Q: This site on an Rrf2 family transcriptional regulator, from Bacteria candidate phyla, combines lysines and arginines with tyrosine rings and an exposed loop. A binder has to accommodate positive charge, nonpolar surface and polar backbone together.

The target is: MYKICLIYEMATRKVGFMKMSTRSRYGLRMLLDLARYPRDQFIPLRVIASKLGLSKKYLERIARTLESHDLITAVKGVKGGYQLKDDPTGIKISEVLSALEGNLALSECLTTDCARQDDCLASRFWIKLGQNISSYLDRQTLADLMKEA

The starting minibinder is: GGKLMTEEEFEKRNDELEKKFEEVFKKHDSGEISDEETEELLEELNKRFHELHKEYLKSLANQ

Backbone model:
Amino acid sequence: MYKICLIYEMATRKVGFMKMSTRSRYGLRMLLDLARYPRDQFIPLRVIASKLGLSKKYLERIARTLESHDLITAVKGVKGGYQLKDDPTGIKISEVLSALEGNLALSECLTTDCARQDDCLASRFWIKLGQNISSYLDRQTLADLMKEA
Amino acid sequence: GGKLMTEEEFEKRNDELEKKFEEVFKKHDSGEISDEETEELLEELNKRFHELHKEYLKSLANQ
Repeated sequence: MYKICLIYEMATRKVGFMKMSTRSRYGLRMLLDLARYPRDQFIPLRVIASKLGLSKKYLERIARTLESHDLITAVKGVKGGYQLKDDPTGIKISEVLSALEGNLALSECLTTDCARQDDCLASRFWIKLGQNISSYLDRQTLADLMKEA
Repeated sequence: GGKLMTEEEFEKRNDELEKKFEEVFKKHDSGEISDEETEELLEELNKRFHELHKEYLKSLANQ
């Protein structure tokens, strides 16, 4: 009884790790907003921040992460701003989330040295779920999300 | 209705919130707070930021 409750608590905590961070939610929103502009246009940070209702300091930090992963291009100066690096059809959502979240662990079992990890039904469930999520995210592009809006 | 927020009051409160964002990032960059603590603080600051902007937009609409 007690061990079953502990397993249930661990599973629900790992499901909680699927919650999108604030950084990921606003980073994706930033990319979607940039995708609405012509690709040869640089959009000032203030314009993007105003549209998203977001702090310029926070958005600047998100933008640095996106740029370091080659998702956007930044140009300094009065006429500067941000633009998408690639066409939205070429930007996979898995790439965006990987850049903003880093490694995602769906279950503690996926990150521990369990001697029976390959034979554990709970561990196999989490592995299959992770693979399905990854496959879905790999097939989704920024352009696909723009259509759903 | 209520008392309307002036542009000057909005800018002052907005600047105060922006300073708080900067403080959180400085603490995170120095290692003083963890990634999880940072996310919690940013979530709270974003809520306050959103509420401030909604309040100001409401004031503009009532002018």

How do they meet?

A: The binder lays two helices across the target's Gly53–Ser55 loop and nearby helical residues, including Lys57, Tyr58 and Arg61. Every structure and binding outcome here is computed, not measured.

Q: In the binder, Phe25 rests against target Lys57, Tyr58 and Arg61, and Phe49 against target Leu54 and Ser55. What does p.Phe25Arg/p.Phe49Ser do?

A: The mutant is a far poorer predicted binder, with no reliable placement. Lost aromatic packing and added positive charge may both contribute. The starting design remains the incumbent, the best so far, on which each mutant is built.

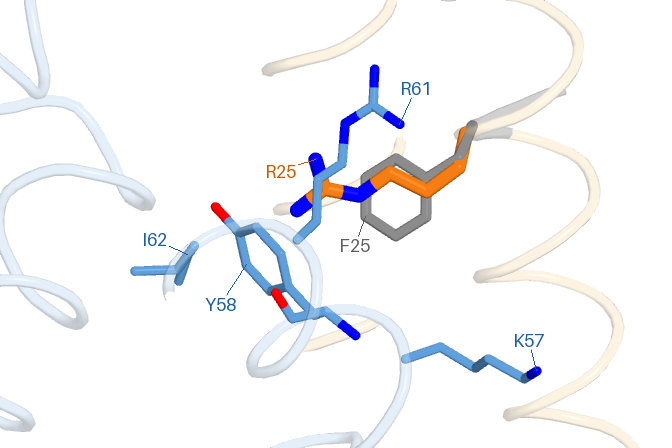
The p.Phe25Arg edit overlaid on the earlier pose, with the old side chain gray, the new one orange, and target Lys57, Tyr58 and Arg61 blue. Dashes in these pictures mark polar contacts in a single prediction; the text counts only contacts that most of the models share.

Q: And p.Leu42Ala/p.Glu44Ala? Leu42 touches target Tyr58, while Glu44 has no steady partner on the target.

A: It ranks higher and becomes the incumbent. Ala42 still touches Tyr58, Ala44 makes no steady contact, and binder Phe25 loses target Lys57. A smaller residue at 42 may let the helix settle more comfortably, though neither edit is isolated.

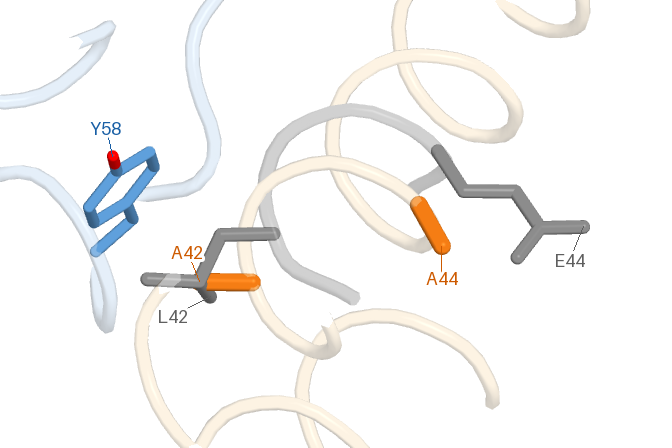
The p.Leu42Ala/p.Glu44Ala edits with target Tyr58.

Q: What about p.Phe21His/p.Phe25Leu/p.Asp29Arg/p.Glu39Gln?

A: In the incumbent, both phenylalanines touch target Tyr58, Asp29 forms salt bridges with target Arg61 and Arg64, and Glu39 engages target Arg23 and the Thr22 backbone. The mutant ranks far lower and finds no dependable pose. Arg29 probably repels the arginines while the packing around Tyr58 suffers.

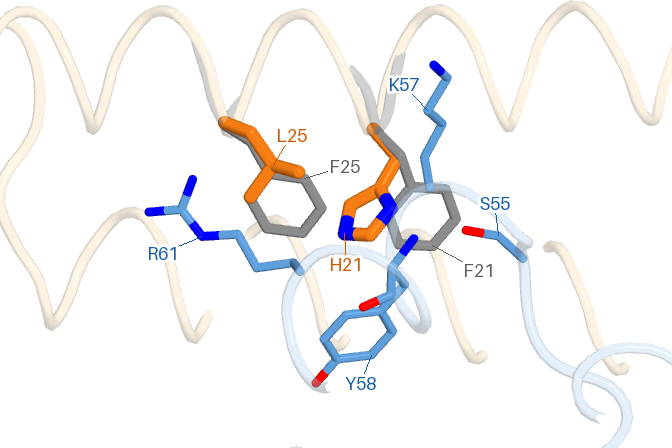
The p.Phe21His/p.Phe25Leu edits on the earlier pose, near target Ser55, Tyr58 and Arg61.

Q: How does p.Phe21Leu/p.Glu39Asn/p.Asn46Ser/p.Phe49Leu fare?

A: Phe21 and Phe49 flank target Ser55, Glu39 pairs with target Arg23, and Asn46 hydrogen-bonds to target Tyr26. The modelled interaction gets much weaker, leaving no trustworthy arrangement. Leucines may be poor substitutes for broad rings, but any of the edits could contribute.

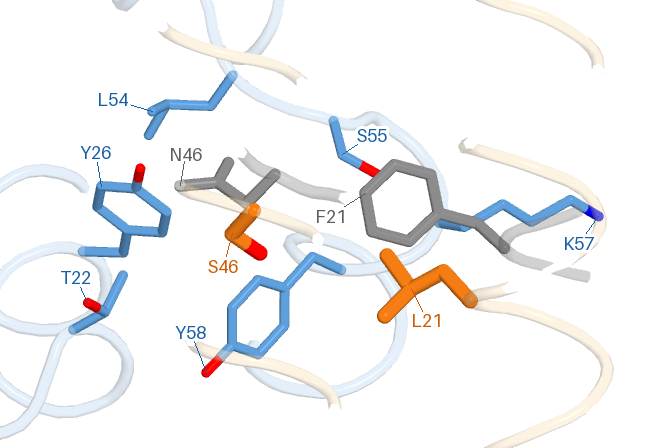
The p.Phe21Leu/p.Asn46Ser edits with target Tyr26, Ser55 and Tyr58.

Q: Glu18 hydrogen-bonds to target Ser55 and the backbone of Lys56 and Lys57, and Glu39 pairs with target Arg23. What follows from p.Glu18Lys/p.Glu39Ser?

A: It badly underperforms in silico, and its placement is uncertain. Glu18 appears to cap the start of a target helix, accepting hydrogen bonds from backbone NH groups, which a lysine side chain cannot do.

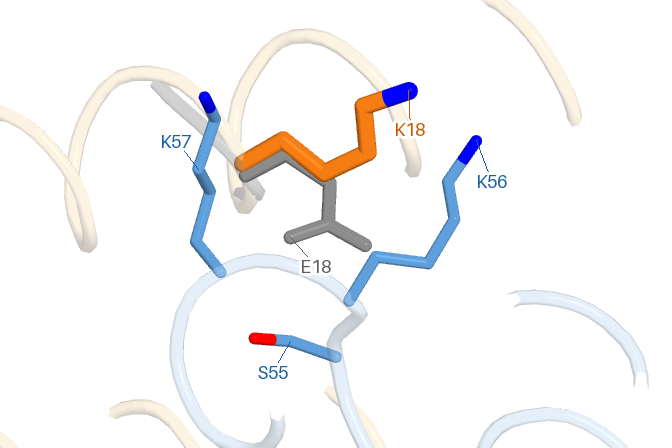
The p.Glu18Lys edit on the earlier pose, beside target Ser55, Lys56 and Lys57.

Q: And p.Glu18Met/p.Phe49Leu, changing that cap and the ring over the target loop?

A: It ranks far lower, without a convincing pose. Methionine has the reach but lacks the carboxylate, and leucine may cover the loop less fully.

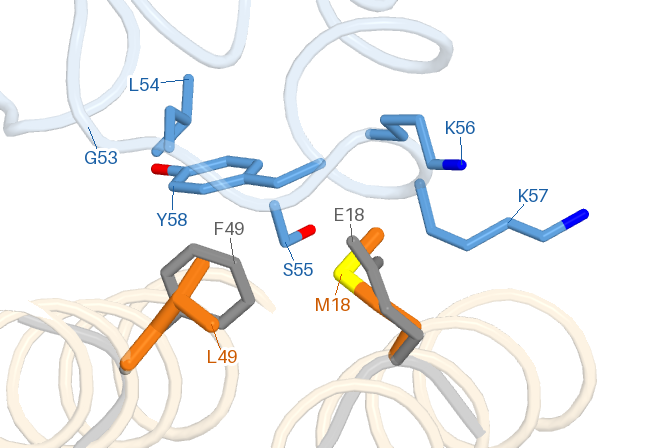
The p.Glu18Met/p.Phe49Leu edits on the earlier pose, along target Gly53 through Tyr58.

Q: Asp29 pairs with target Arg61 and Arg64, and Ala42 touches target Tyr58. What about p.Asp29Glu/p.Ala42Ile?

A: This is a much poorer predicted binder. Glu29 keeps only Arg61, Ile42 still meets Tyr58, and binder Asn46 loses its hydrogen bond to target Tyr26. Extra length or bulk may disturb a close fit, even with charge preserved.

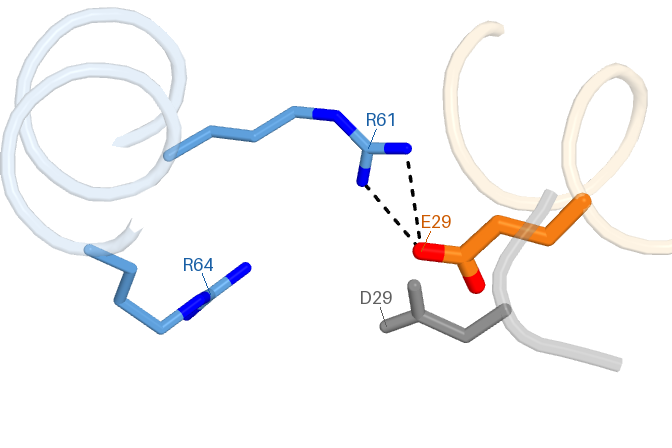
The p.Asp29Glu edit with target Arg61 and Arg64.

Q: What does p.Glu18Leu/p.Phe21His do, replacing the cap and the ring against target Ser55 and Tyr58?

A: The modelled interaction gets far weaker, and no clear pose emerges. Leucine cannot accept the capping hydrogen bonds, and the smaller, more polar histidine probably packs less well.

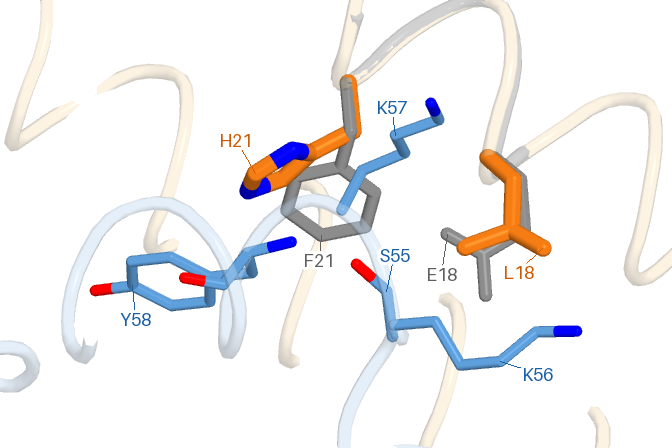
The p.Glu18Leu/p.Phe21His edits on the earlier pose, facing target Ser55 through Tyr58.

Q: Phe25 lies against target Tyr58 and Arg61, and Phe49 over the target loop. How about p.Phe25Gln/p.Phe49Gln?

A: It ranks far lower and cannot be placed reliably. Flexible amides presumably fail to replace flat, nonpolar faces.

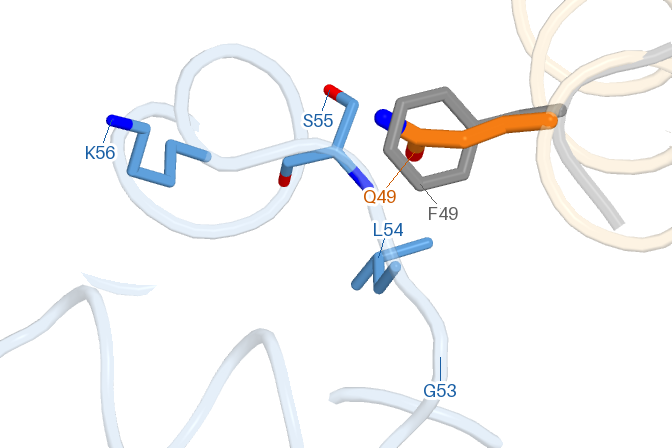
The p.Phe49Gln edit on the earlier pose, by target Gly53, Leu54 and Ser55.

Q: What happens with p.Glu22Leu/p.Asp29Ile/p.Glu39Arg/p.Phe49Met?

A: Glu22 pairs with target Lys57, Asp29 and Glu39 with the target arginines, and Phe49 covers the loop. The mutant underperforms in silico and adopts a different pose. Leu22 meets target Ile133, Ile29 target Met20 and Leu145, and Met49 target Phe125 and Trp126, while Arg39 sits near the like charge of target Lys19. Losing the acids plausibly steers the binder toward a greasier surface.

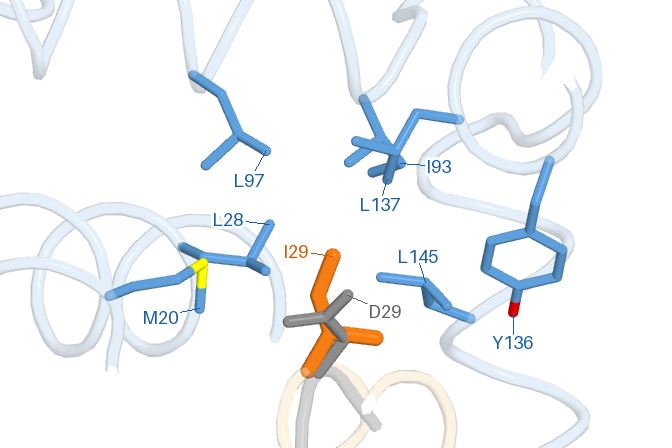
The p.Asp29Ile edit near target Met20 and Leu145, with the old binder overlaid on the new pose.

Q: And p.Glu18Leu/p.Phe25Met, at the cap and the ring against target Tyr58 and Arg61?

A: It is a far poorer predicted binder, with no settled placement. That fits a need for the cap, although losing the ring may also matter.

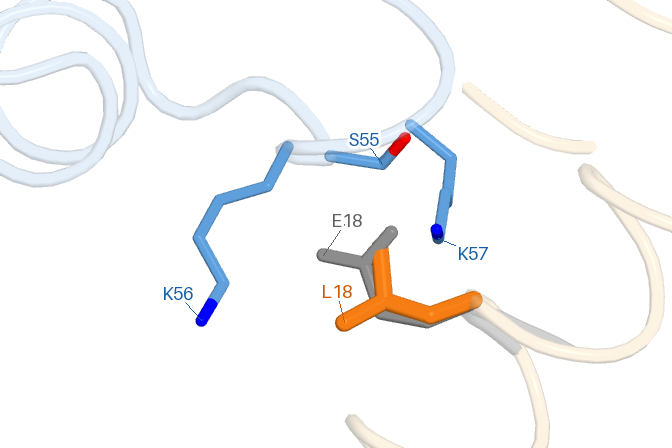
The p.Glu18Leu edit on the earlier pose, beside target Ser55, Lys56 and Lys57.

Q: How does p.Glu18Ile/p.His28Leu/p.Glu39Asp/p.Ala42Leu fare?

A: Glu18 supplies the cap, His28 hydrogen-bonds to target Arg61, Glu39 pairs with target Arg23, and Ala42 touches target Tyr58. The mutant ranks far lower, and its pose is unresolved. Nonpolar side chains at 18 and 28 cannot keep those hydrogen bonds, which is likely part of the cost.

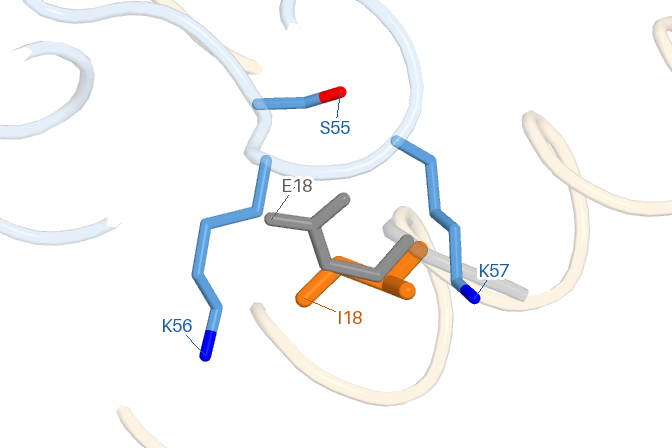
The p.Glu18Ile edit on the earlier pose, near target Ser55, Lys56 and Lys57.

Q: Phe21 touches target Ser55 and Tyr58, and Asn46 bonds to target Tyr26. What about p.Phe21Pro/p.Asn46Asp?

A: The modelled interaction gets much weaker. Pro21 only grazes target Ser55 and Lys57, while Asp46 keeps Tyr26. Binder Glu39 gains contacts with target Ser21 and Thr22, and binder Glu43 loses its bond to Thr22. Proline removes the ring and may distort the helix, though Asp46 could share the blame.

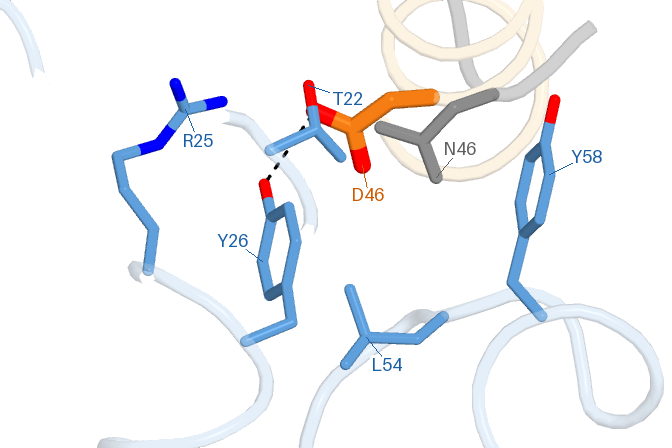
The p.Asn46Asp edit with target Thr22, Tyr26 and Tyr58.

Q: And p.Phe25Leu/p.Glu39Tyr, where Phe25 meets target Tyr58 and Arg61, and Glu39 target Thr22 and Arg23?

A: It heavily underperforms in silico, with no credible pose. Leucine may not fill the space the ring leaves, or tyrosine may fit poorly at 39.

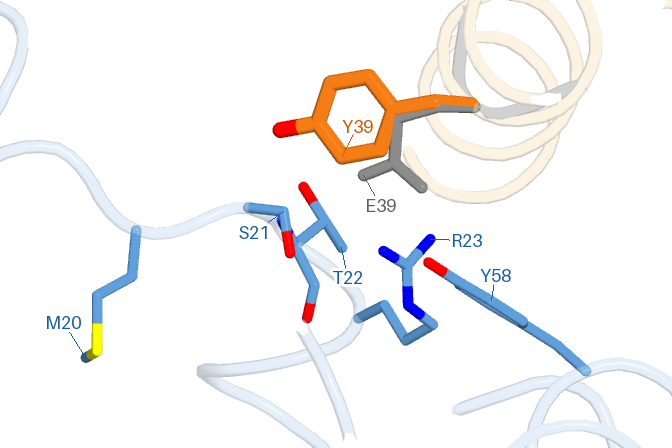
The p.Glu39Tyr edit on the earlier pose, near target Thr22 and Arg23.

Q: What does p.Glu39Asn/p.Asn46Gln do, at the salt bridge to target Arg23 and the hydrogen bond to target Tyr26?

A: It is a better predicted binder and becomes the incumbent. Gln46 hydrogen-bonds to the backbone of target Gly53 and Ser55 and nestles against Leu54 and Tyr58. Asn39 merely brushes Arg23, and binder Glu22 loses its salt bridge to target Lys57. Glutamine's longer reach to the loop seems to outweigh those losses.

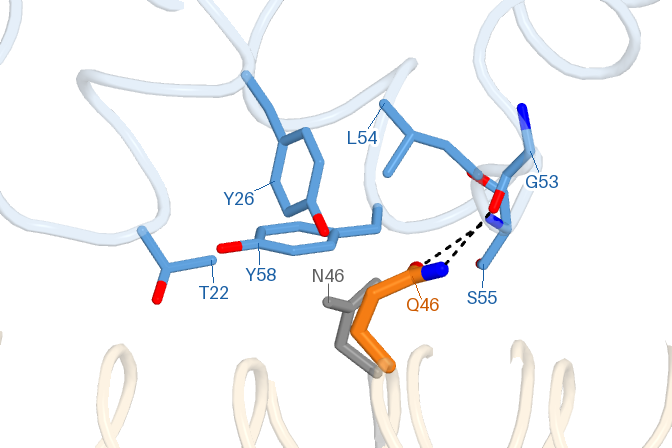
The p.Asn46Gln edit with target Gly53, Leu54, Ser55 and Tyr58.

Q: His28 bonds to target Arg61 and His50 to the target Gly53 backbone, while Glu37 and Thr38 lack steady target contacts. How about p.His28Asn/p.Glu37Gln/p.Thr38Glu/p.His50Thr?

A: It outperforms the incumbent in silico and replaces it. Asn28 keeps the bond to Arg61, Glu38 adds a salt bridge there, and binder Phe25 regains target Lys57. Gln37 has no steady contact, and Thr50 hardly reaches Gly53. The new salt bridge is a plausible cause, but it is not isolated.

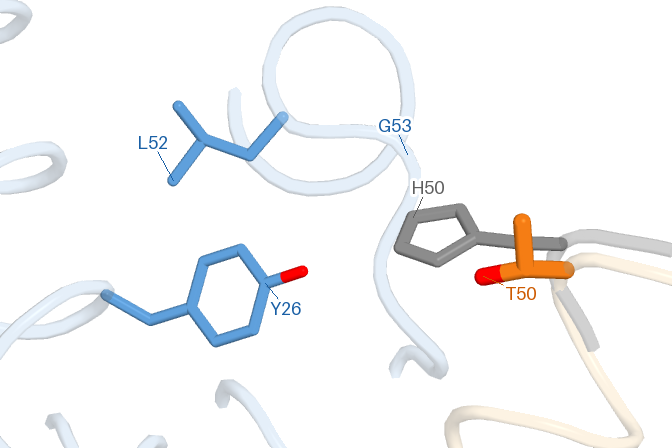
The p.His50Thr edit with target Tyr26, Leu52 and Gly53.

Q: Asp29 pairs with target Arg61 and Arg64, and Gln46 bonds to the target loop. What about p.Asp29Glu/p.Gln46Lys?

A: It ranks far lower. Glu29 keeps both arginines, and binder Phe49 gains target Gly53. Lys46 bonds to target Tyr26 and touches Leu54, but the backbone bonds are gone. That loss and the added positive charge probably hurt, though Glu29 may contribute.

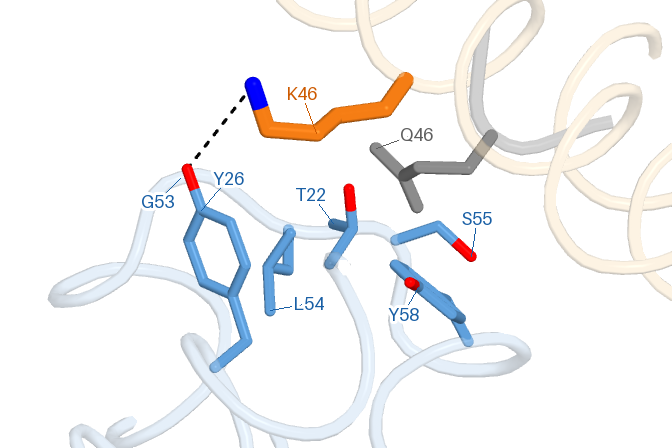
The p.Gln46Lys edit with target Tyr26, Gly53, Leu54 and Ser55.

Q: Which design comes out best overall?

A: The one carrying p.His28Asn/p.Glu37Gln/p.Thr38Glu/p.Glu39Asn/p.Leu42Ala/p.Glu44Ala/p.Asn46Gln/p.His50Thr. It is a far better predicted binder than the start, with a confidently modelled interface.

Its sequence is: GGKLMTEEEFEKRNDELEKKFEEVFKKNDSGEISDEQENELAEALQKRFTELHKEYLKSLANQ

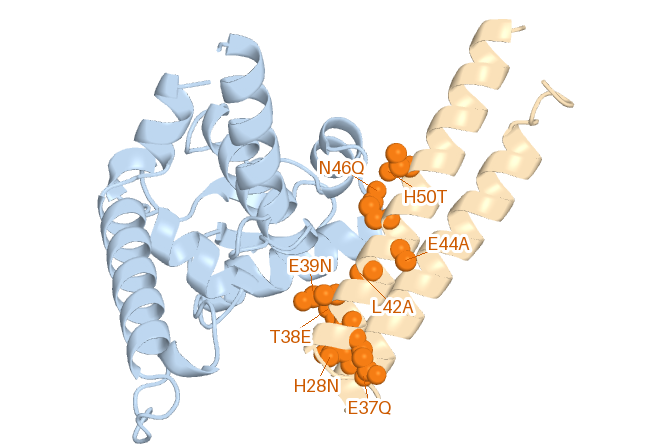
The whole final complex, with the target pale blue, the binder pale orange, and side chains that differ from the start as orange spheres.

Q: So what does this target want from a binder?

A: Every mutant combines edits, so the lessons for single positions are inferences. The predictions favor Glu18 and Gln46 for hydrogen bonds to exposed target backbone, phenylalanines at 21, 25 and 49 to cover target Tyr58 and the loop, and a small alanine at 42. Around that core, they favor Asn28, Asp29 and Glu38 facing target Arg61, with Asp29 also reaching target Arg64, and Glu43 bonding to target Thr22. The salt bridge to target Arg23 appears dispensable. They disfavor replacing the rings, removing the cap, adding bulk at 42, lengthening the acid at 29, and bringing positive charge to this already basic surface.